# Side-chain replacements in a nanobody against a CSD domain-containing protein

The nanobody covers a face of its target, a CSD domain-containing protein, where β-strands present aromatic side chains bordered by lysine-bearing loops and acidic residues. Such a surface offers rings for nonpolar contact, with charges and backbone groups around them for polar pairing.

Target sequence: MQQGTVKWFNAKKGYGFISDAEGNDVFVHFSALNMDGFKELKDGESVEFEVVQGEKGPQAANVNRIS

Starting nanobody sequence: EVQLVESGGGVVQPGGSLRLSCAASGFTSGTIMMYWYRQAAGIERELIASISWFGVTEYVDSVKGRFTISRDNSENTMYLQMNSLRAEDTGLYYCAKALLEPDPDRPGKLTVTEVWGQGTLVTVSS

Predicted starting complex, target first:
Amino acid sequence: MQQGTVKWFNAKKGYGFISDAEGNDVFVHFSALNMDGFKELKDGESVEFEVVQGEKGPQAANVNRIS
Amino acid sequence: EVQLVESGGGVVQPGGSLRLSCAASGFTSGTIMMYWYRQAAGIERELIASISWFGVTEYVDSVKGRFTISRDNSENTMYLQMNSLRAEDTGLYYCAKALLEPDPDRPGKLTVTEVWGQGTLVTVSS
């Protein structure tokens, strides 16, 4: 698990980006979010996550809010 | 230049089926999301179905179990199978893609471009 900050997330469209500790953008799909109810993230929110390699590059997995 | 063209719309009776197609006219290697939207007269365009580049689908409640989004192996063409059509499904149906591009001047930063079709009309007449 690494930590990052939500750059933006569009819940209607189902995807967004996390900025990692090095400032790189990491794609996140809503299916990677570990939360009950409506799966969304808020801009600027702190998260922990894993990076997995997909066919079109790295993406976030097992995303948890940090509070 | 990428252009999207929808086809397969038409007039159908309630309970009928249609299959919409969305073909890309150019190279789309950066596609991360594909969508179907619909727009009824006097209403804002509504997202109704999505599929990610890794195959995860999502639907709004009003079409779940009746509509299926899919794509071919090349990702150049996507489809919307519409079954058990109702009068409220009448509208103009658009396909769209989100294309991911690295920023060449800012390492590690990404941009997203959305590309839209012109729409295909579906009329469910009772």

Residues are numbered sequentially along each chain, without an antibody numbering scheme. At the start, the nanobody's CDR1 lies over target K13, Y15, F27, H29 and K56. CDR2 meets target H29, F30, Q59 and the loop around K56, while CDR3 covers target Y15, F17 and D25 and reaches K13. All structures and binding effects described here are computed, and however plausible, none has been measured. Each design is made from and compared with the parent sequence, meaning the best one so far.

Design 1. Relative to the parent sequence, M33Y with E114Y is predicted to bind far worse. In the parent, M33 of CDR1 rests against target Y15 and H29, and E114 of CDR3 forms a salt bridge with target K13. The variant cannot be placed reliably on the target, so its contacts are unknown. Tyrosine removes the charge at 114 and may be too bulky and rigid at 33.

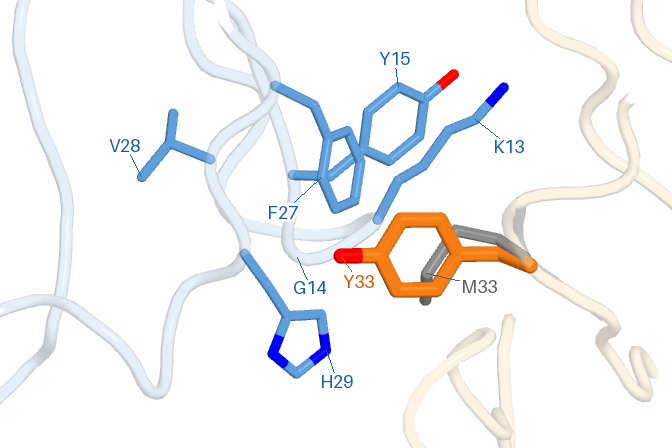
M33Y, with the variant laid onto the parent's pose, showing the old side chain in gray, the new one in orange and target K13, G14, Y15, F27, V28 and H29 in blue. The close-ups each come from a single predicted structure, whose polar contacts are dashed; only those that persist from model to model count as bonds in the text.

Design 2. Binding after M33Y and K109Y is predicted to be weaker. The methionine beside target Y15 and H29 again becomes a ring, as does the CDR3 lysine that hydrogen-bonds to the backbone of target G23. No dependable binding arrangement emerges. Its recurrence puts M33Y under suspicion, but the loss of the lysine could also be responsible.

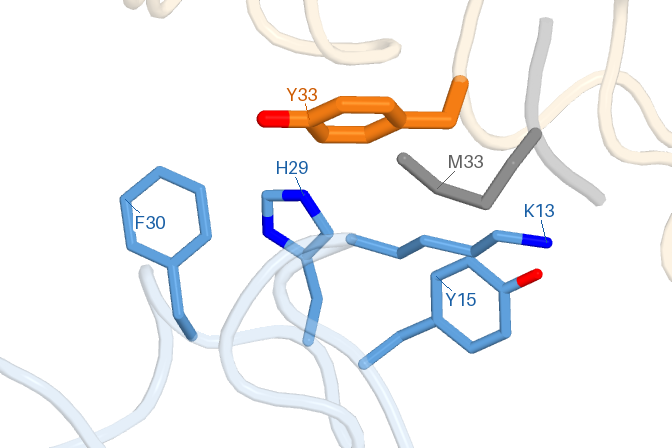
M33Y beside target K13, Y15, H29 and F30.

Design 3. For the Y35M and K109R variant, the computed affinity declines sharply. Y35 in CDR1 normally lies against target K13 and hydrogen-bonds to its backbone, and methionine has no hydroxyl to offer. Arginine keeps the charge of binder K109 and could in principle still bond to target G23. That makes Y35M the likelier cause, although the modelled complex is too uncertain to confirm it.

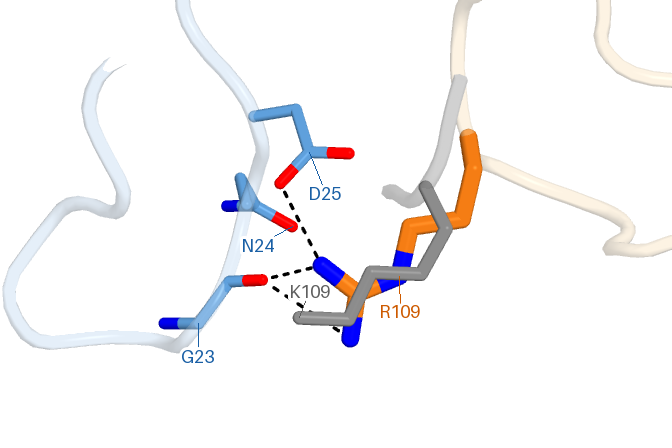
K109R beside target G23, N24 and D25.

Design 4. Here's the takeaway for W53S with L110W: predicted binding holds roughly steady. In CDR2, W53 covers target G54, E55 and K56, whereas serine only grazes K56. In CDR3, W110 keeps leucine's contacts with target F17 and D25 and extends to K56, G57 and P58. Among other shifts, binder S29 loses its backbone hydrogen bond to target K56. A gain at 110 may offset a loss at 53, and neither replacement is kept.

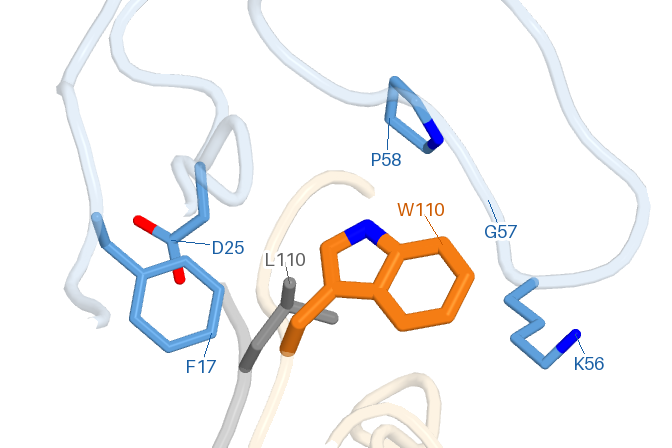
L110W among target F17, D25, K56, G57 and P58.

Design 5. Modelling F54M with L100I suggests essentially unchanged binding to the target. F54 in CDR2 contacts target H29 and Q59, while methionine merely brushes Q59. In CDR3, isoleucine preserves leucine's contact with target F17. Binder W53 and A98 settle against target F27 and Y15 respectively, perhaps compensating for the missing ring. The parent sequence stays.

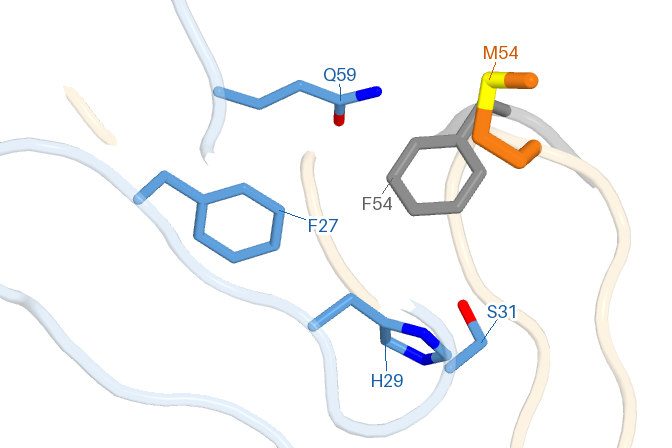
F54M near target F27, H29, S31 and Q59.

Design 6. Relative to the parent sequence, F54L with A98W is expected to bind much worse. Leucine replaces the ring beside target H29 and Q59, and the largest side chain replaces a CDR3 alanine that just reaches target Y15. The variant's position on the target is unresolved. Crowding is a reasonable guess, since a lightly engaged alanine need not have room around it.

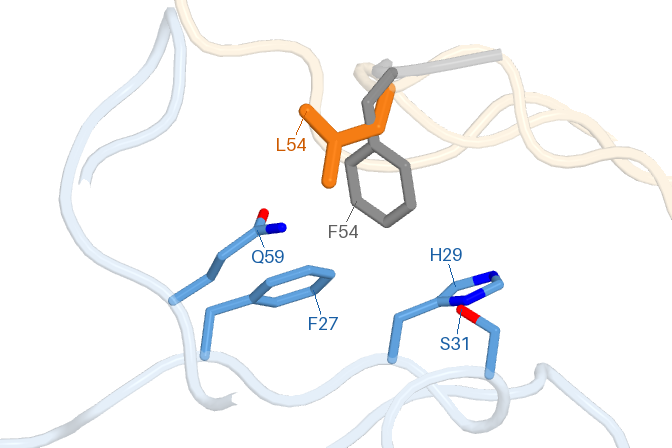
F54L, with the variant laid onto the parent's pose, near target F27, H29, S31 and Q59.

Design 7. Binding after T31D and F54L is computed to be weaker. T31 in CDR1 makes only glancing contact with target K56, so aspartate might seem a natural partner for that lysine. No trustworthy structure supports such a pairing, however. Aspartate may be costly to strip of water here, or leucine may fit target H29 and Q59 less well than phenylalanine.

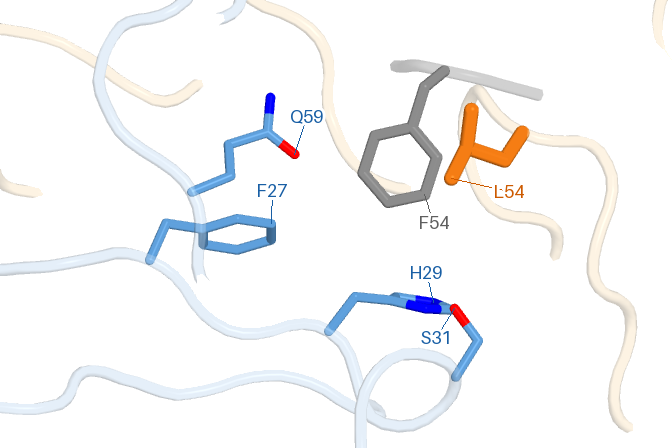
F54L beside target F27, H29, S31 and Q59.

Design 8. For the Y35R and E114A variant, the predicted affinity falls steeply. Both original residues hold target K13, the tyrosine through packing and a hydrogen bond to its backbone, the glutamate through a salt bridge. The new contacts cannot be assigned, but removing a negative charge and adding a positive one probably makes this site inhospitable to lysine.

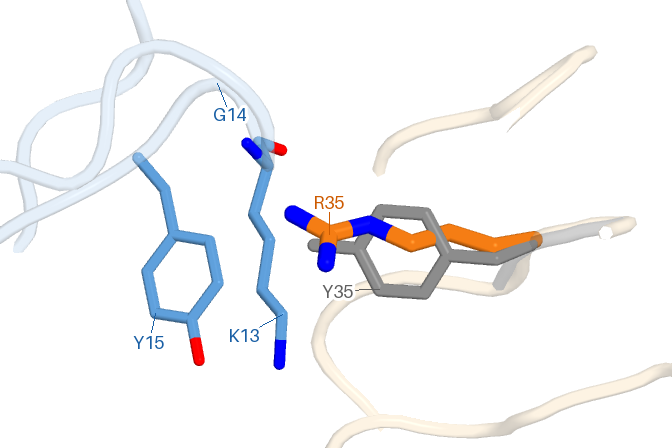
Y35R, with the variant laid onto the parent's pose, near target K13, G14 and Y15.

Design 9. The takeaway for E58V with E114R is that predicted binding deteriorates greatly. In the parent, E58 of CDR2 lies against target F30, and binder E114 pairs with target K13. Valine shortens the first side chain, and arginine reverses the charge of the second. Repulsion from the lysine is a plausible explanation, though there is no reliable model of the complex to check.

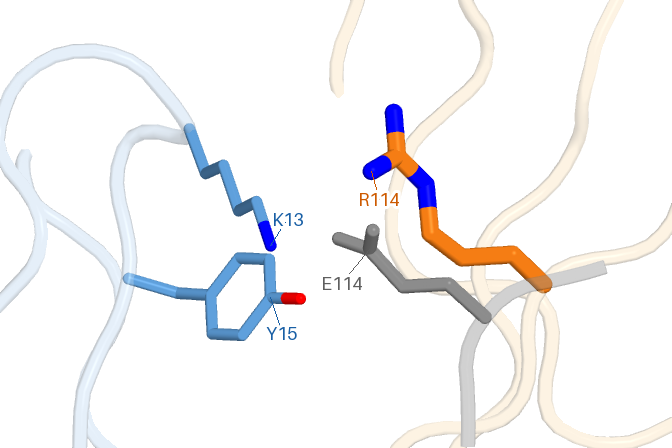
E114R beside target K13 and Y15.

Design 10. Modelling F54S with V112A suggests poorer binding to the target. The parent's F54 meets target H29 and Q59, and V112 in CDR3 nestles against target Y15 and F17. How the variant would sit is unclear. Both replacements remove nonpolar bulk, which probably leaves the target's rings less well covered.

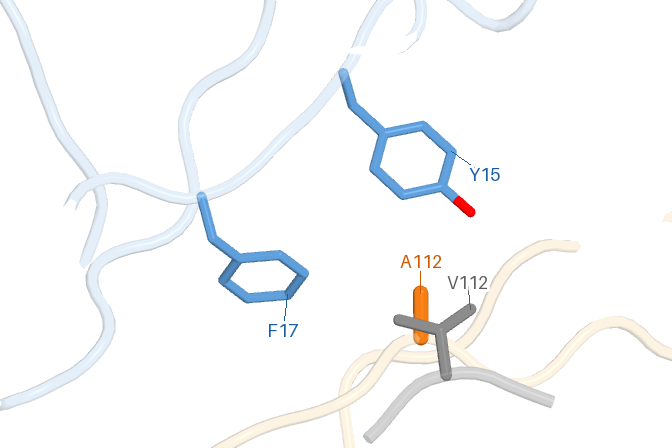
V112A beside target Y15 and F17.

Design 11. Relative to the parent sequence, T31S with L110E is predicted to bind worse. Binder T31 only skims target K56, and serine is a mild change. Binder L110 lies against target F17 and D25, so glutamate would put a negative charge beside a nonpolar ring and another acid. This seems the larger liability, although the variant's geometry remains undetermined.

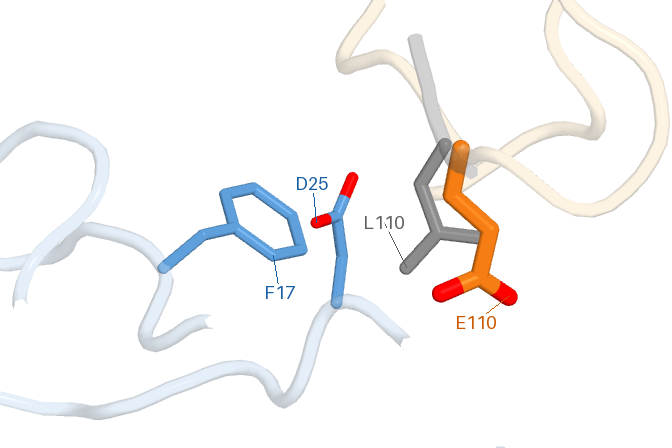
L110E beside target F17 and D25.

Design 12. Binding after F54S and L100E is expected to be far weaker. Serine again removes the ring that meets target H29 and Q59, while glutamate replaces a leucine resting on target F17. No convincing placement is found. Since isoleucine at 100 appears acceptable in design 5, the cost of burying a charge against that phenylalanine may contribute.

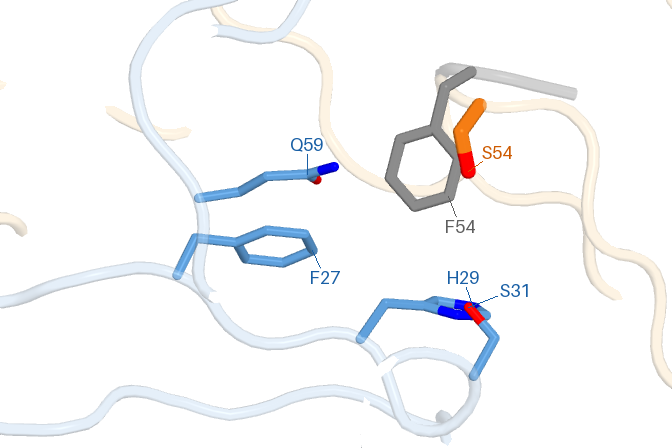
F54S near target F27, H29, S31 and Q59.

Design 13. For the S52A and E58R variant, the predicted affinity improves greatly. Both sit in CDR2, where alanine retains serine's contact with target H29. Arginine keeps glutamate's contact with target F30, reaches F38 and hydrogen-bonds to the backbone of A11 and K12. Framework L47 also meets target K13, while binder F54 leaves target Q59. Arginine's length and hydrogen-bond donors appear to suit this mix of rings and backbone carbonyls, though the alanine may share the credit. Both replacements enter the parent sequence.

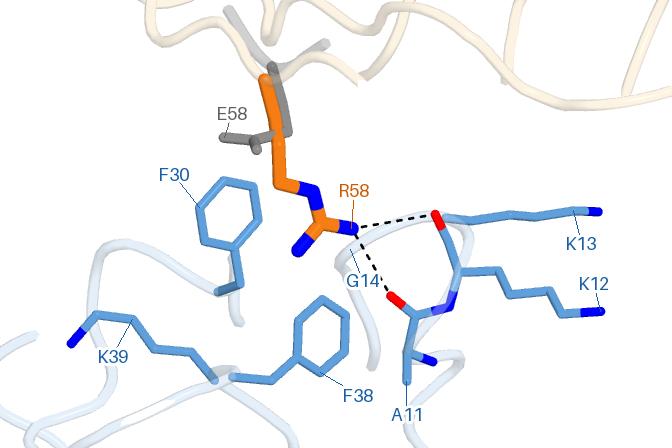
E58R among target A11, K12, K13, G14, F30, F38 and K39.

Design 14. Here's the takeaway for Y35E with V112M: computed binding deteriorates severely. Glutamate forms a salt bridge with target K13, giving up tyrosine's packing and its hydrogen bond to the backbone. Methionine keeps target F17 but trades Y15 for W8. Binder I32 also loses target Y15, and binder R58 loses its bond to target K12. New polar links, including a salt bridge from binder R106 to target D25, apparently cannot make up for the disturbed fit. The design is discarded.

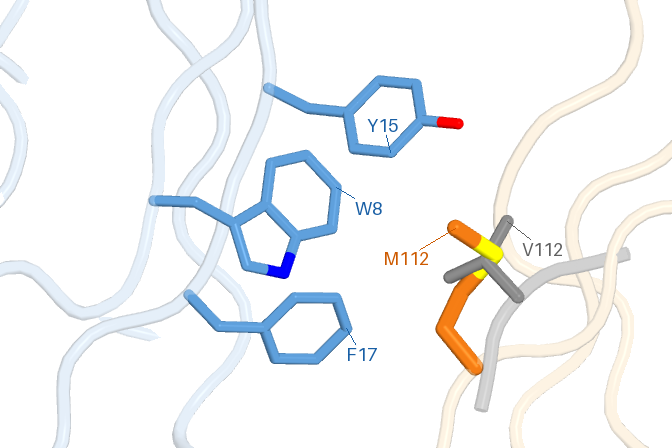
V112M near target W8, Y15 and F17.

Design 15. Modelling G30S with L110Y suggests better binding to the target. In CDR1, G30 has no consistent contact, whereas serine lightly touches target K56, and neighbouring binder T31 gains a backbone hydrogen bond to that lysine. Y110 retains leucine's contact with target F17 and the backbone hydrogen bond to D25, but its packing shifts from D25 to P58. A ring against proline and a steadier CDR1 could each help. Both replacements join S52A and E58R in the parent sequence.

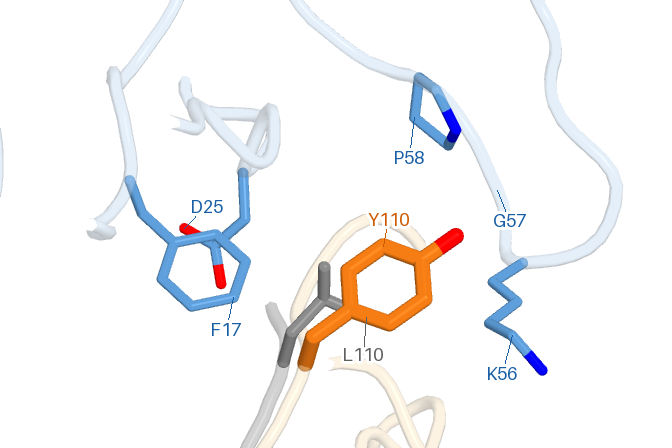
L110Y among target F17, D25, K56, G57 and P58.

Design 16. Relative to the parent sequence, M33E with F54N is predicted to bind worse. Binder M33 lies against target Y15 and H29, and binder F54 against that same histidine. Their successors instead hydrogen-bond to target H29 and S31 respectively. Binder W53 spreads onto target F27, H29 and Q59, but binder T31 loses its bond to target K56, and binder L47 leaves target K13. The new hydrogen bonds, which compete with water, may not repay the lost packing.

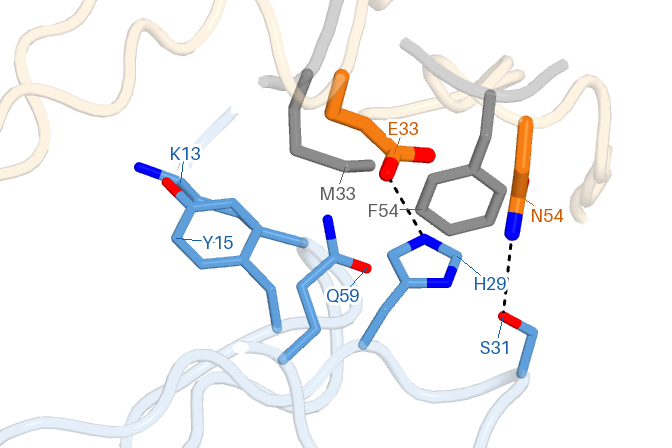
M33E and F54N near target K13, Y15, H29, S31 and Q59.

Design 17. Binding after S29D and V112I is computed to be about the same. Position 29 in CDR1 bonds to target K56 through its backbone, which aspartate does too, without adding a salt bridge. Isoleucine covers target Y15 and F17 as valine does. The preserved contacts fit the neutral result, and the parent sequence is retained.

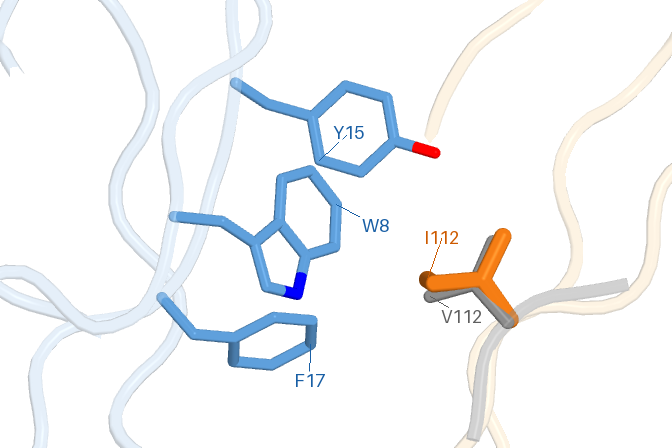
V112I near target W8, Y15 and F17.

Design 18. For the T111S and V112I variant, the predicted affinity holds about steady. Neither threonine nor serine at 111 in CDR3 engages the target consistently. Isoleucine keeps valine's contacts with target Y15 and F17 and here also reaches W8. The contacts do not explain why this brings no clear benefit, and neither replacement is carried forward.

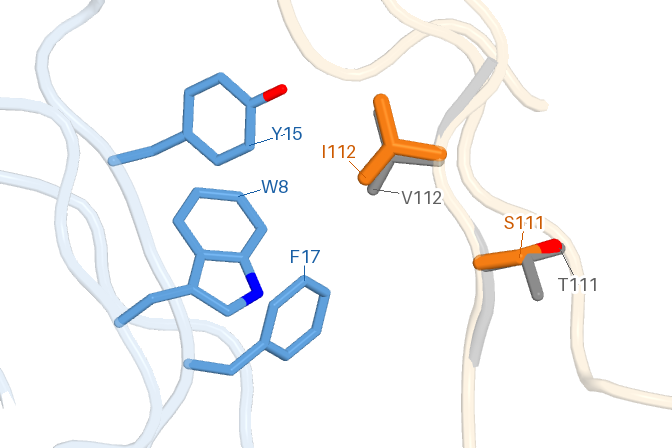
V112I and T111S with target W8, Y15 and F17.

The best sequence overall is design 15, which carries G30S, S52A, E58R and L110Y. Its interface is modelled with confidence, and it is predicted to bind far better than the starting nanobody.

Final nanobody sequence: EVQLVESGGGVVQPGGSLRLSCAASGFTSSTIMMYWYRQAAGIERELIASIAWFGVTRYVDSVKGRFTISRDNSENTMYLQMNSLRAEDTGLYYCAKALLEPDPDRPGKYTVTEVWGQGTLVTVSS

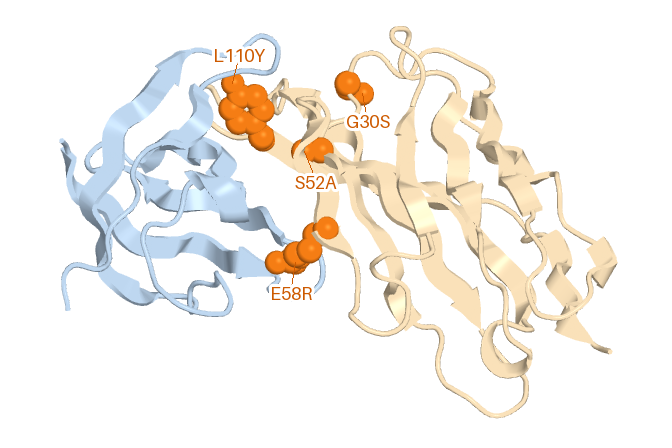
The whole final complex, with the target in pale blue, the binder in pale orange and the side chains that differ from the start as orange spheres.

What does this target want from a binder? Because the replacements come in pairs, preferences at single positions are inferences. The predictions favor nonpolar cover for target Y15, F17, F27 and H29, supplied by binder I32, M33, A52, F54, V56, L100 and V112. Isoleucine appears acceptable at 100 or 112, as does methionine at 54. At 110 they favor a large uncharged side chain, with tyrosine spanning target F17 and P58.

Around that core, the predictions favor arginine at binder position 58, linking target F30 and F38 to the backbone of A11 and K12. They also favor keeping binder Y35 and E114 on target K13, since every design that alters either is computed to bind far worse. CDR1 backbone bonds, W53 and framework E75 hold target K56, while the CDR3 backbone pairs with target D25. The modelled results argue against acids facing target F17, positive charges beside target K13, bulky rings at binder 33 or 98, and exchanging close nonpolar contact for a new hydrogen bond or salt bridge.